Shaping a nanobody against ENY2

The target is ENY2 from a flatworm, a small transcription and mRNA export factor. The site is an almost entirely helical surface, where hydrophobic side chains lie among charged ones. Every structure and effect on binding described here comes from modeling, and none has been tested by experiment.

Target sequence: MTAQREEVRRRLNDLLTRTGERDKIRAKVEESLKKSNWEEKMKVCCREYIKEKGVDNVSIDDIIMGVTTAARNAVSKEIKAETLQRLTLFMEKHNIDVE

Starting nanobody: QVQLVESGGGLVQPGGSLRLSCVDSRSISGVISSNWYRQAPGKERELVAALIFGTRAVYADSVKGRFTISRDNAKNTVYLQMRDLKPEDTAVYYCNLLIPFLSDDDPWGQGTQVTVSS

Predicted structure:
């Protein structure tokens, strides 16, 4: 199962790159994040996070991990659902098995 | 397609300086951070500098005070200014972009070699 899932992921990534679909999905997500003011919200949130932790008390890896988690959690369910739907349609078009 | 090209490496003496460049051919919208990593022979790749949401720079302890990350939006280029270079800074340096979706499935570039030796 893990080996089969890894092969599907590898094939999907290759197709997304070669067809240009990854770039199209990224562009749509970027547009949606701009409309939601996500970046400005995250700048404030990250300032608070780094201030709370004290930049000298945590590693750069811990900072990036914490910021990444917060940034991904702040993406709306609507944007996540739209992205998933587009990926699913792409996989069906290219006969990539989905679970 | 994201295309990141690293350049600016070279051979320098201890105490020297280099400025690395990372050219991104697309706009950096929706990017959580622009990152510089390095990998010395026989070691794991390590994160040395990050520019979070284009505004906050953070650094690994080993390079604080010596390295500065910055961005030129007009050139879509992220820089790593390295000063007071030491033999332990010898590595291949790589950049990447951290995004919220379709995470880092993009392959690493070839990187740029920095060699610090007397």
């Amino acid at each position: 199962m893990t080996a089969q899932r890894e092969e599907v992921r590898r094939r999907l990534n290759d197709l997304l790159t070669r067809t240009g679909e990854r770039d199209k999905i990224r562009a749509k997500v970027e547009e949606s994040l701009k409309k939601s003011n996500w970046e400005e919200k995250m700048k404030v949130c990250c300032r608070e996070y780094i201030k709370e932790k004290g930049v000298d008390n945590v590693s750069i890896d811990d900072i990036i991990m914490g910021v990444t988690t917060a940034a991904r959690n702040a993406v709306s369910k609507e944007i996540k659902a739209e992205t998933l739907q587009r990926l699913t349609l792409f996989m069906e078009k290219h006969n990539i098995d989905v679970e | 397609q994201v295309q990141l090209v690293e350049s600016g490496g070279g051979l320098v003496q201890p105490g020297g300086s280099l400025r690395l460049s990372c050219v991104d051919s697309r706009s950096i919208s929706g990017v959580i951070s622009s990152n510089w990593y390095r990998q010395a022979p026989g070691k794991e790749r390590e994160l040395v500098a990050a520019l979070i949401f284009g505004t906050r720079a953070v650094y690994a302890d080993s390079v604080k005070g010596r390295f500065t990350i910055s961005r030129d939006n007009a050139k879509n280029t992220v820089y790593l200014q390295m000063r007071d270079l030491k033999p332990e800074d010898t590595a291949v340096y790589y950049c990447n972009l951290l995004i919220p979706f379709l995470s880092d499935d993009d392959p690493w570039g070839q990187g740029t070699q920095v060699t610090v030796s007397s």

Numbering runs sequentially along each chain, not by an antibody scheme. At the start, the binder's CDR1 lies near target Glu30 and Trp38, its CDR2 covers a stretch from Trp38 to Val67, and its CDR3 reaches between Arg22 and Leu87. Each round mutates the working design, the best one so far, and is compared with it.

Q: What happens with V58I in CDR2?

A: It is predicted to be neutral. Binder Val58 already rests on target Ile60 and Ile63. Isoleucine also reaches Ile64, but the added contact brings no evident gain, and valine stays.

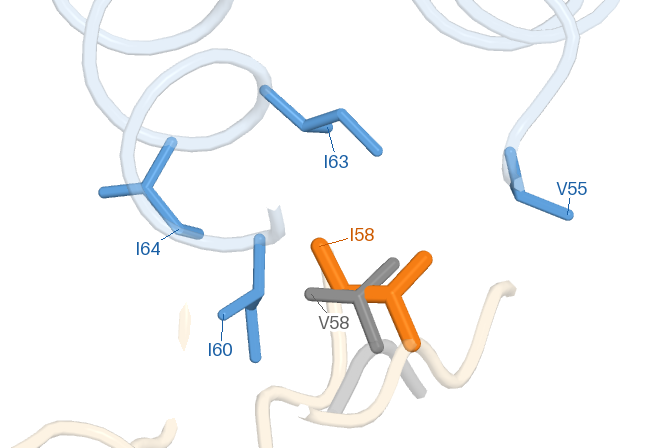
V58I near target Ile60, Ile63 and Ile64, with the old side chain gray, the new one orange and target residues blue, as in all close-ups. Each close-up shows one of several predicted models, with close polar atoms joined by dashes; the discussion ignores those that don't recur across predictions.

Q: How does R26I/V58N/L102I, with a mutation in each CDR, fare?

A: It is strongly disfavored by the calculation, and no reliable complex emerges. It removes a positive charge near target Arg26, puts a polar amide where valine met target Ile60 and Ile63, and reshapes the leucine that lay against target Arg22, Ile25 and Leu87. The blame cannot be divided among them.

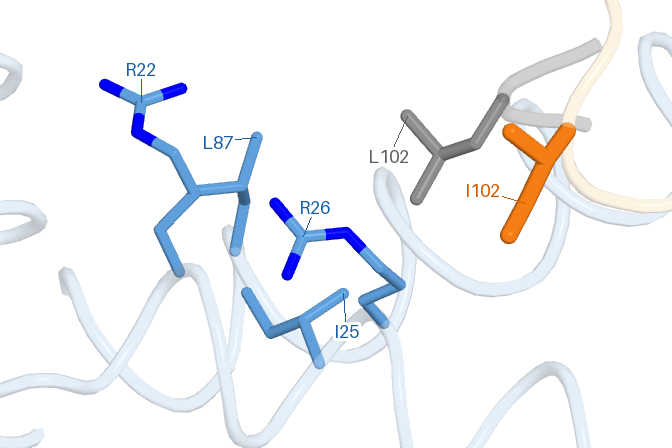
L102I with target Arg22, Ile25, Arg26 and Leu87.

Q: What about S29T/F53W/L102F?

A: The combination is expected to hurt. Binder Thr29 adds a backbone hydrogen bond with target Glu30, but Trp53 lacks the old phenylalanine's contacts with target Trp38 and Cys46. Binder Phe102 touches target Ile25 and Arg26 while giving up Arg22 and Leu87. Either larger ring might fit less well here.

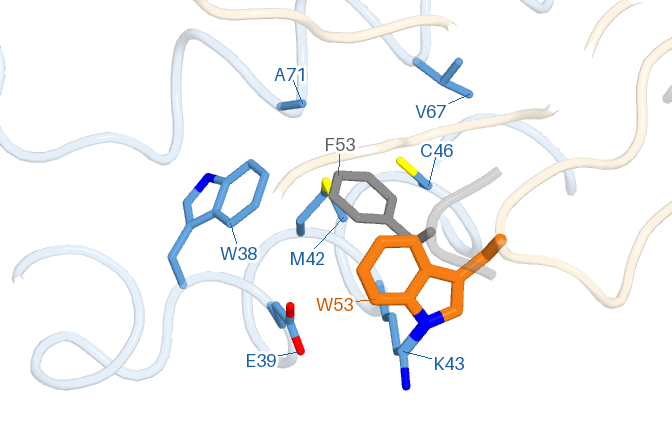
F53W with target Trp38, Met42, Lys43 and Cys46.

Q: What does S29E/P100W/F101Y do?

A: It underperforms badly in silico. Binder Glu29 reaches target Lys34, and Trp100 spreads over target Val29, Leu33, Trp38, Val75 and Ile79. Binder Tyr101, however, loses the phenylalanine's hold on target Val75, Lys80 and Thr83. The tryptophan may be displacing its neighbor, so new hydrophobic contact need not be a net gain.

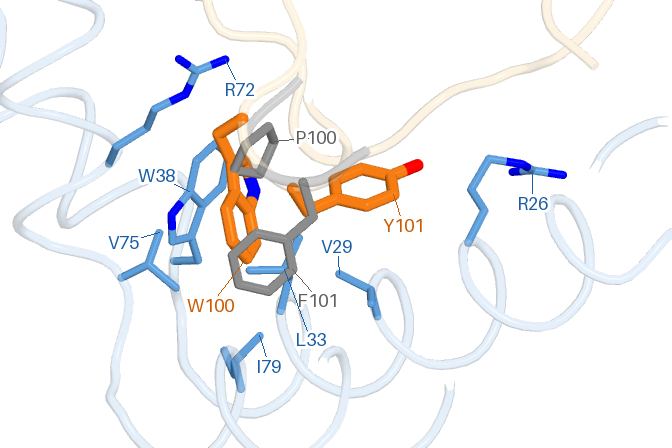
P100W and F101Y among target Arg26, Val29, Leu33, Trp38, Val75 and Ile79.

Q: How does the nanobody respond to G30N/I52Q/F101R?

A: These mutations are predicted to be highly deleterious, and the model cannot place the binder with confidence. Binder Gly30 had only grazed the target, but Ile52 sat on target Ile64 and Val67, and Phe101 on target Val29 and Val75. Polar or charged replacements plausibly suit those greasy patches poorly.

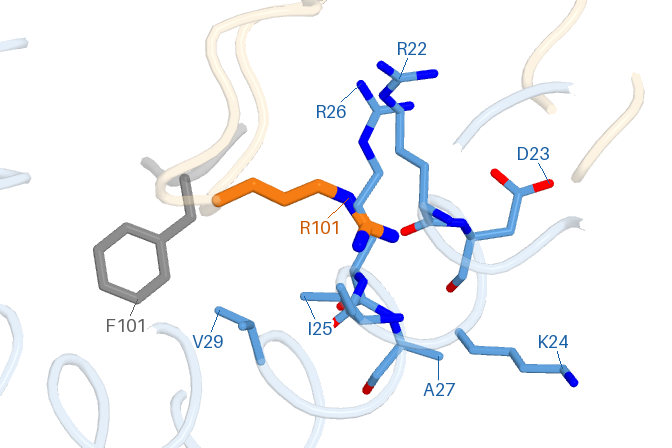
F101R laid onto the earlier design's pose, near target Ile25, Arg26 and Val29.

Q: What follows from L102A alone, in CDR3?

A: It is expected to hurt greatly, leaving no dependable pose. Alanine is too short to fill the leucine's place against target Arg22, Ile25 and Leu87, which suggests that this position anchors the loop through hydrophobic bulk.

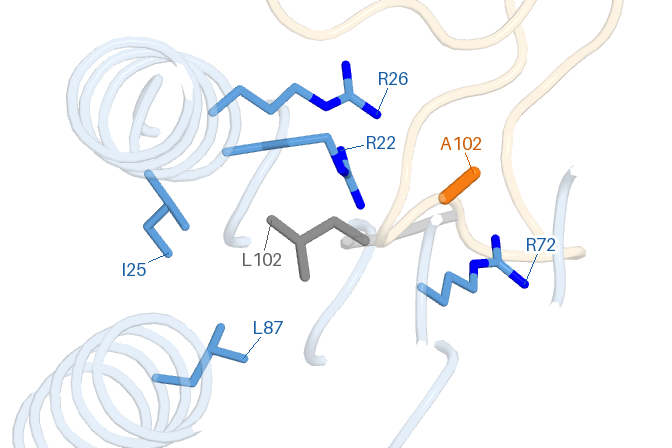
L102A laid onto the earlier design's pose, with target Arg22, Ile25 and Leu87.

Q: And F53W on its own?

A: The calculation disfavors it. Tryptophan keeps target Met42, Lys43 and Cys46 but again loses Trp38, and a salt bridge from binder Lys64 to target Asp56 disappears. The larger ring probably seats less well than phenylalanine, which may account for part of the third round's result.

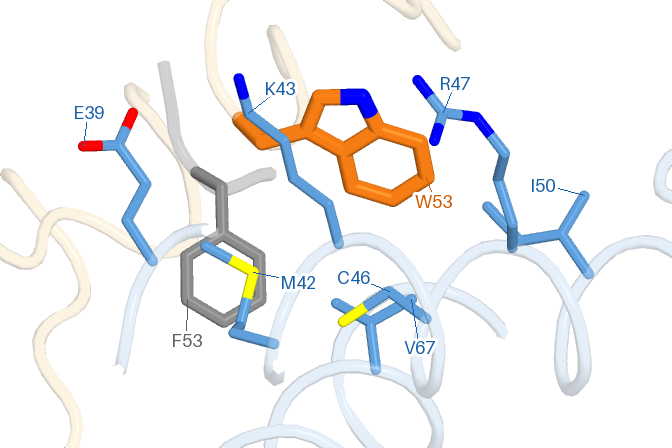
F53W beside target Met42, Lys43 and Cys46.

Q: What is the effect of G30I in CDR1?

A: It is predicted to be beneficial and enters the working design. Where glycine only brushed target Trp38 and Glu39, isoleucine nestles against Leu33, Trp38, Glu30 and Lys34, apparently covering hydrophobic surface that had gone unused. Binder Ser29 also gains a hydrogen bond to target Lys34, although CDR3 gives up backbone hydrogen bonds to target Arg26 and Arg72.

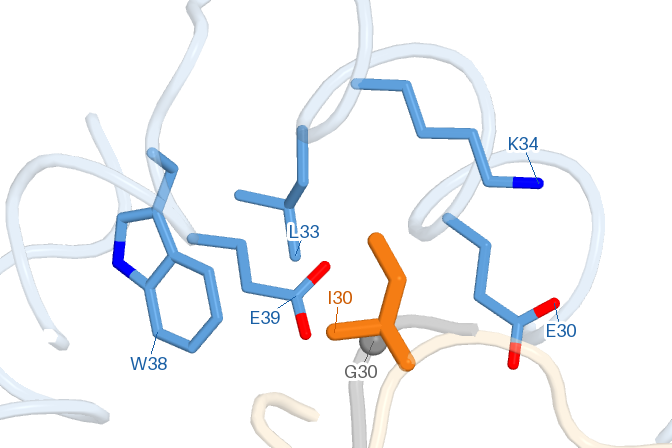
G30I with target Glu30, Leu33, Lys34 and Trp38.

Q: Does D104T in CDR3 change anything?

A: The calculation is essentially indifferent. Neither side chain makes lasting contact with the target in this pose, which probably explains the result. Aspartate is retained.

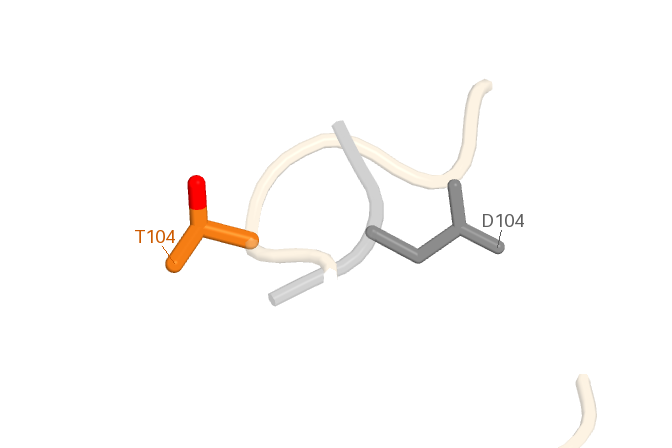
D104T, with the old binder laid onto the new pose and no target residue close enough to draw.

Q: How does T55E/L102F/S103P compare?

A: It outperforms the working design in silico and replaces it. Binder Glu55 leans on target Lys43 and forms a salt bridge with Arg47, a charge pairing threonine could not offer. Binder Phe102 meets target Leu87, whereas the leucine was touching Ile25. Binder Pro103, replacing a barely engaged serine, lies against target Arg22, Ile25 and Arg26, with a backbone hydrogen bond to Arg22. Binder Asp104 and Asp106 now pair with target Arg26 and Arg72, respectively.

Proline may stiffen the loop in a useful shape, but the credit belongs to the set. L102F was also part of the disfavored third round, so its value may depend on its company.

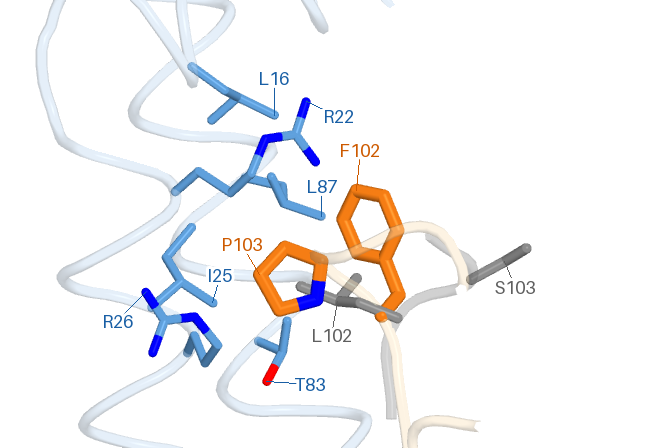
L102F and S103P with target Arg22, Ile25, Arg26 and Leu87.

Q: What comes of R26K/I52M/R56I?

A: The set is expected to help, and all three mutations are carried forward. Binder Lys26 keeps the arginine's salt bridge to target Asp23 and now packs against Asp23 and Arg26. Flexible Met52 extends the isoleucine's contacts with target Cys46 and Ile64 to Ile63 and Val67. Binder Ile56 trades target Ile50 for Lys43, Cys46 and Arg47, removing a positive charge from a basic neighborhood. Fuller packing and less repulsion could both contribute.

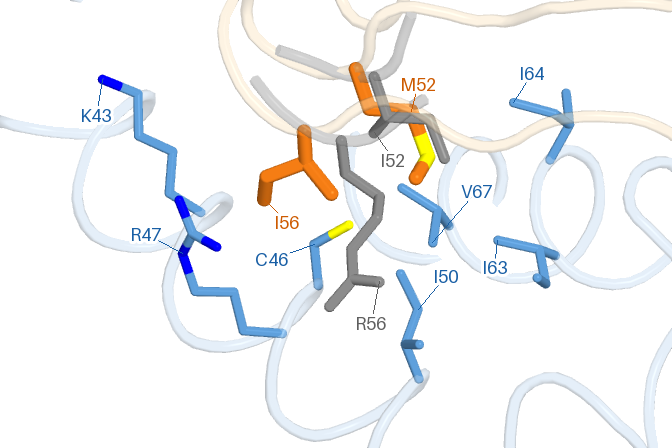
I52M and R56I with target Lys43, Cys46, Arg47, Ile63, Ile64 and Val67.

Q: What does the calculation make of S29G/F53K/I99V?

A: It disfavors them. Binder Lys53 forms a salt bridge with target Glu39 but abandons Trp38, Cys46, Val67 and Ala71, probably a poor exchange. Binder Gly29 cannot make serine's side-chain hydrogen bonds to target Glu30 and Lys34, while Val99 preserves the backbone bond to target Arg72.

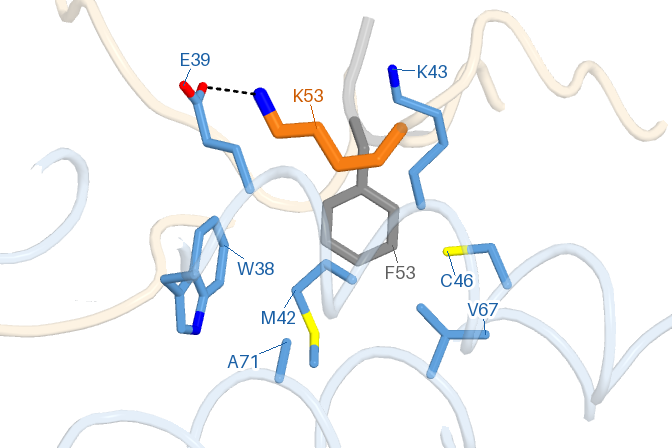
F53K with target Trp38, Glu39, Met42, Lys43 and Cys46.

Q: Where does I28Q/I30L/F102N lead?

A: This variant underperforms in silico. Binder position 28 stays marginal, and Leu30 exchanges target Trp38 for Glu39. Small, polar Asn102 loses the phenylalanine's contacts with target Ile25, Thr83 and Leu87. That echoes L102A, though the change at position 30 may matter too.

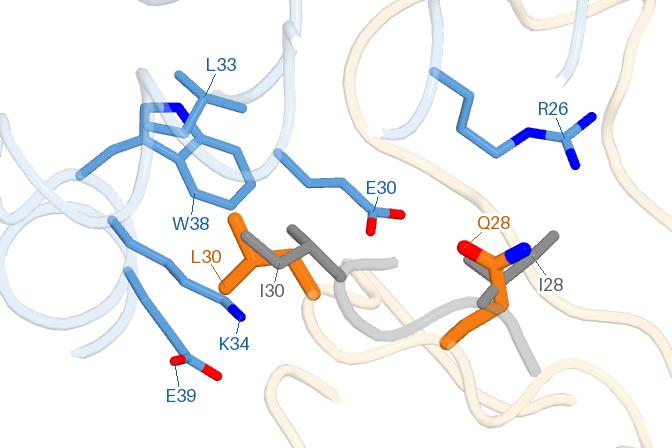
I30L and I28Q near target Arg26, Glu30, Leu33, Lys34, Trp38 and Glu39.

Q: What happens with I30W alone?

A: It is predicted to be strongly deleterious. Tryptophan still touches target Glu30, Lys34 and Trp38, and adds Glu39, but misses Leu33. Nearby, binder Lys26 loses packing and Ser29 loses its backbone hydrogen bond to target Glu30. The ring seems too bulky for isoleucine's niche and may push CDR1 out of place.

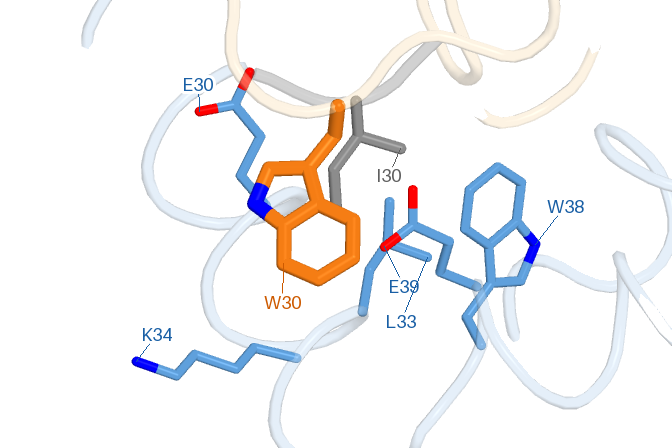
I30W with target Glu30, Leu33, Lys34, Trp38 and Glu39.

Q: How does E55Q/L98D/F102L turn out?

A: It is expected to hurt. Binder Gln55 offers a hydrogen bond to target Arg47 in place of salt bridges to Lys43 and Arg47. Binder Asp98 hardly reaches target Thr68, where leucine rested. The restored Leu102 keeps target Ile25 and makes a backbone hydrogen bond to Arg26, but lets go of Thr83 and Leu87. Any of these losses could matter.

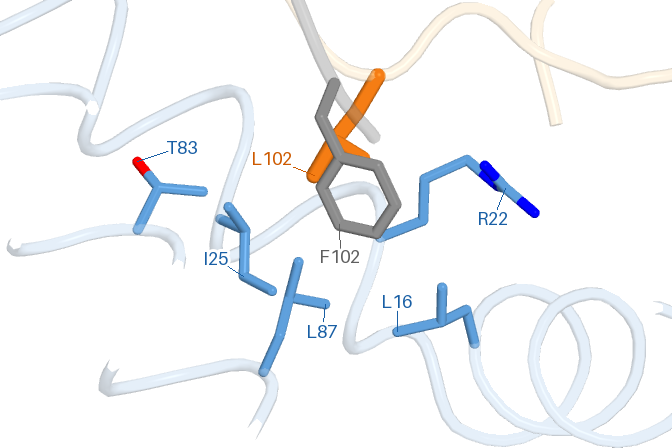
F102L with target Ile25, Thr83 and Leu87.

Q: What is the outcome of S29N/F53L/D106Y?

A: The calculation disfavors it heavily. Binder Asn29 lacks serine's side-chain bonds to target Glu30 and Lys34. Binder Leu53 stays hydrophobic but falls short of target Val67 and Ala71, and Tyr106 forfeits the salt bridge to target Arg72. With every CDR losing something, the costs may add up.

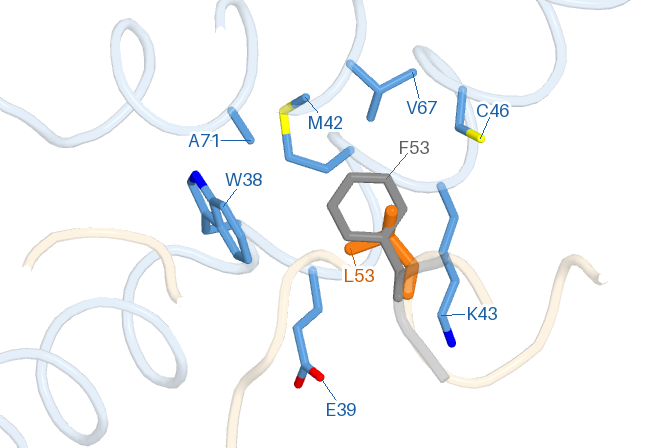
F53L with target Trp38, Met42, Cys46, Val67 and Ala71.

Q: What does F101Q do in CDR3?

A: It is predicted to be deleterious. Glutamine keeps target Val29 and hydrogen-bonds to the backbone of target Arg26, but withdraws from Val75, Ile79, Lys80 and Thr83. A polar bond apparently cannot replace a ring tucked into this largely hydrophobic pocket.

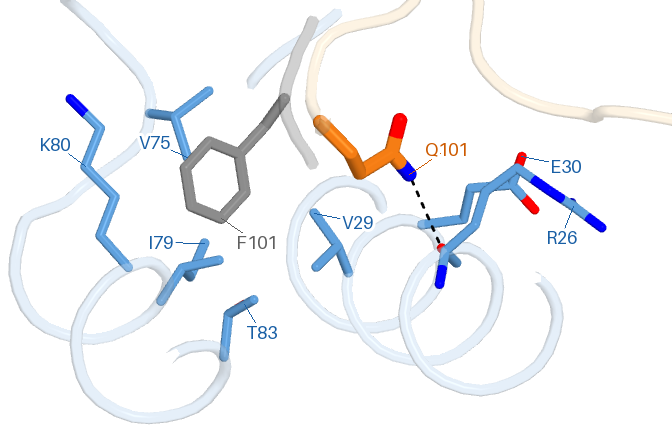
F101Q with target Arg26, Val29, Val75, Ile79, Lys80 and Thr83.

Q: How does P103E fare?

A: It underperforms in silico. Glutamate might seem suited to the nearby arginines, yet it touches target Arg72 without forming a salt bridge and loses proline's contacts with Arg22, Ile25 and Arg26. Binder Phe101 and Phe102 also shed contacts, suggesting that proline holds its neighbors in position.

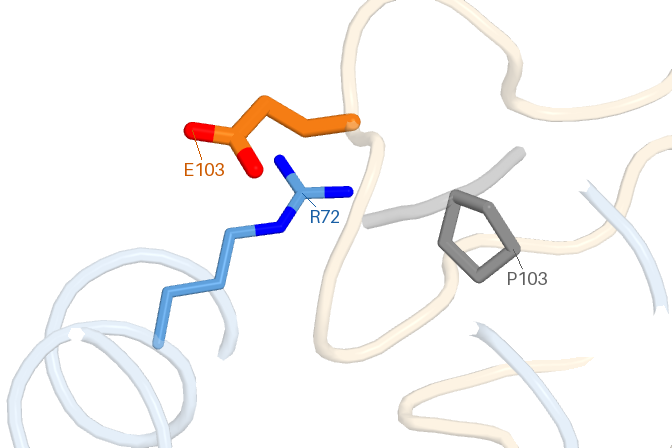
P103E near target Arg72, with the old binder laid onto the new pose.

The best design overall combines G30I, T55E/L102F/S103P and R26K/I52M/R56I. It far outperforms the starting nanobody in silico, with a confidently modeled interface.

Final nanobody: QVQLVESGGGLVQPGGSLRLSCVDSKSISIVISSNWYRQAPGKERELVAALMFGEIAVYADSVKGRFTISRDNAKNTVYLQMRDLKPEDTAVYYCNLLIPFFPDDDPWGQGTQVTVSS

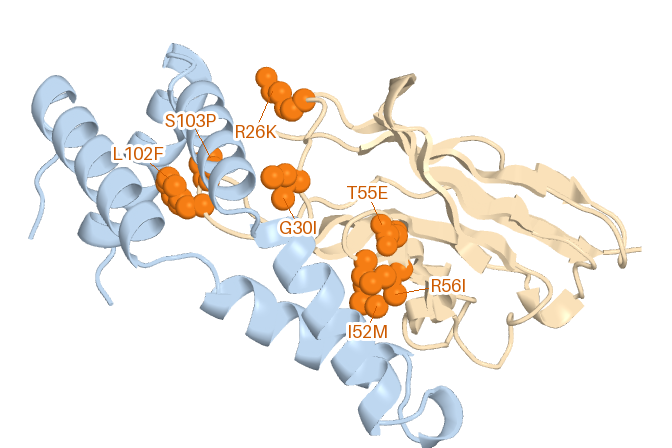
The final complex, with the target pale blue, the binder pale orange and side chains that differ from the start as orange spheres.

For this target, the predictions favor well-fitted hydrophobic side chains on all three binder loops. In CDR1, isoleucine at position 30 suits target Leu33 and Trp38. In CDR2, Phe53 spans target Trp38, Met42, Cys46 and Val67. In CDR3, Phe101 fills the pocket around target Val29, Val75 and Ile79, a large hydrophobe at 102 covers Ile25 and Leu87, and Pro103 fits against Arg22 and Arg26.

Around these anchors, the favored design pairs binder Glu55 with target Lys43 and Arg47, Asp104 with Arg26, Asp106 with Arg72, and Lys26 with Asp23, while binder Ser29 hydrogen-bonds to target Glu30 and Lys34. Binder Met52 and Ile56 extend the packing around target Cys46. None of these has been shown to help in isolation, and binder position 58 accepts valine or isoleucine about equally.

The predictions argue against tryptophan at binder positions 30 and 53, small or polar residues at 102, and trading the packing of Phe101 or Pro103 for a polar or charged side chain.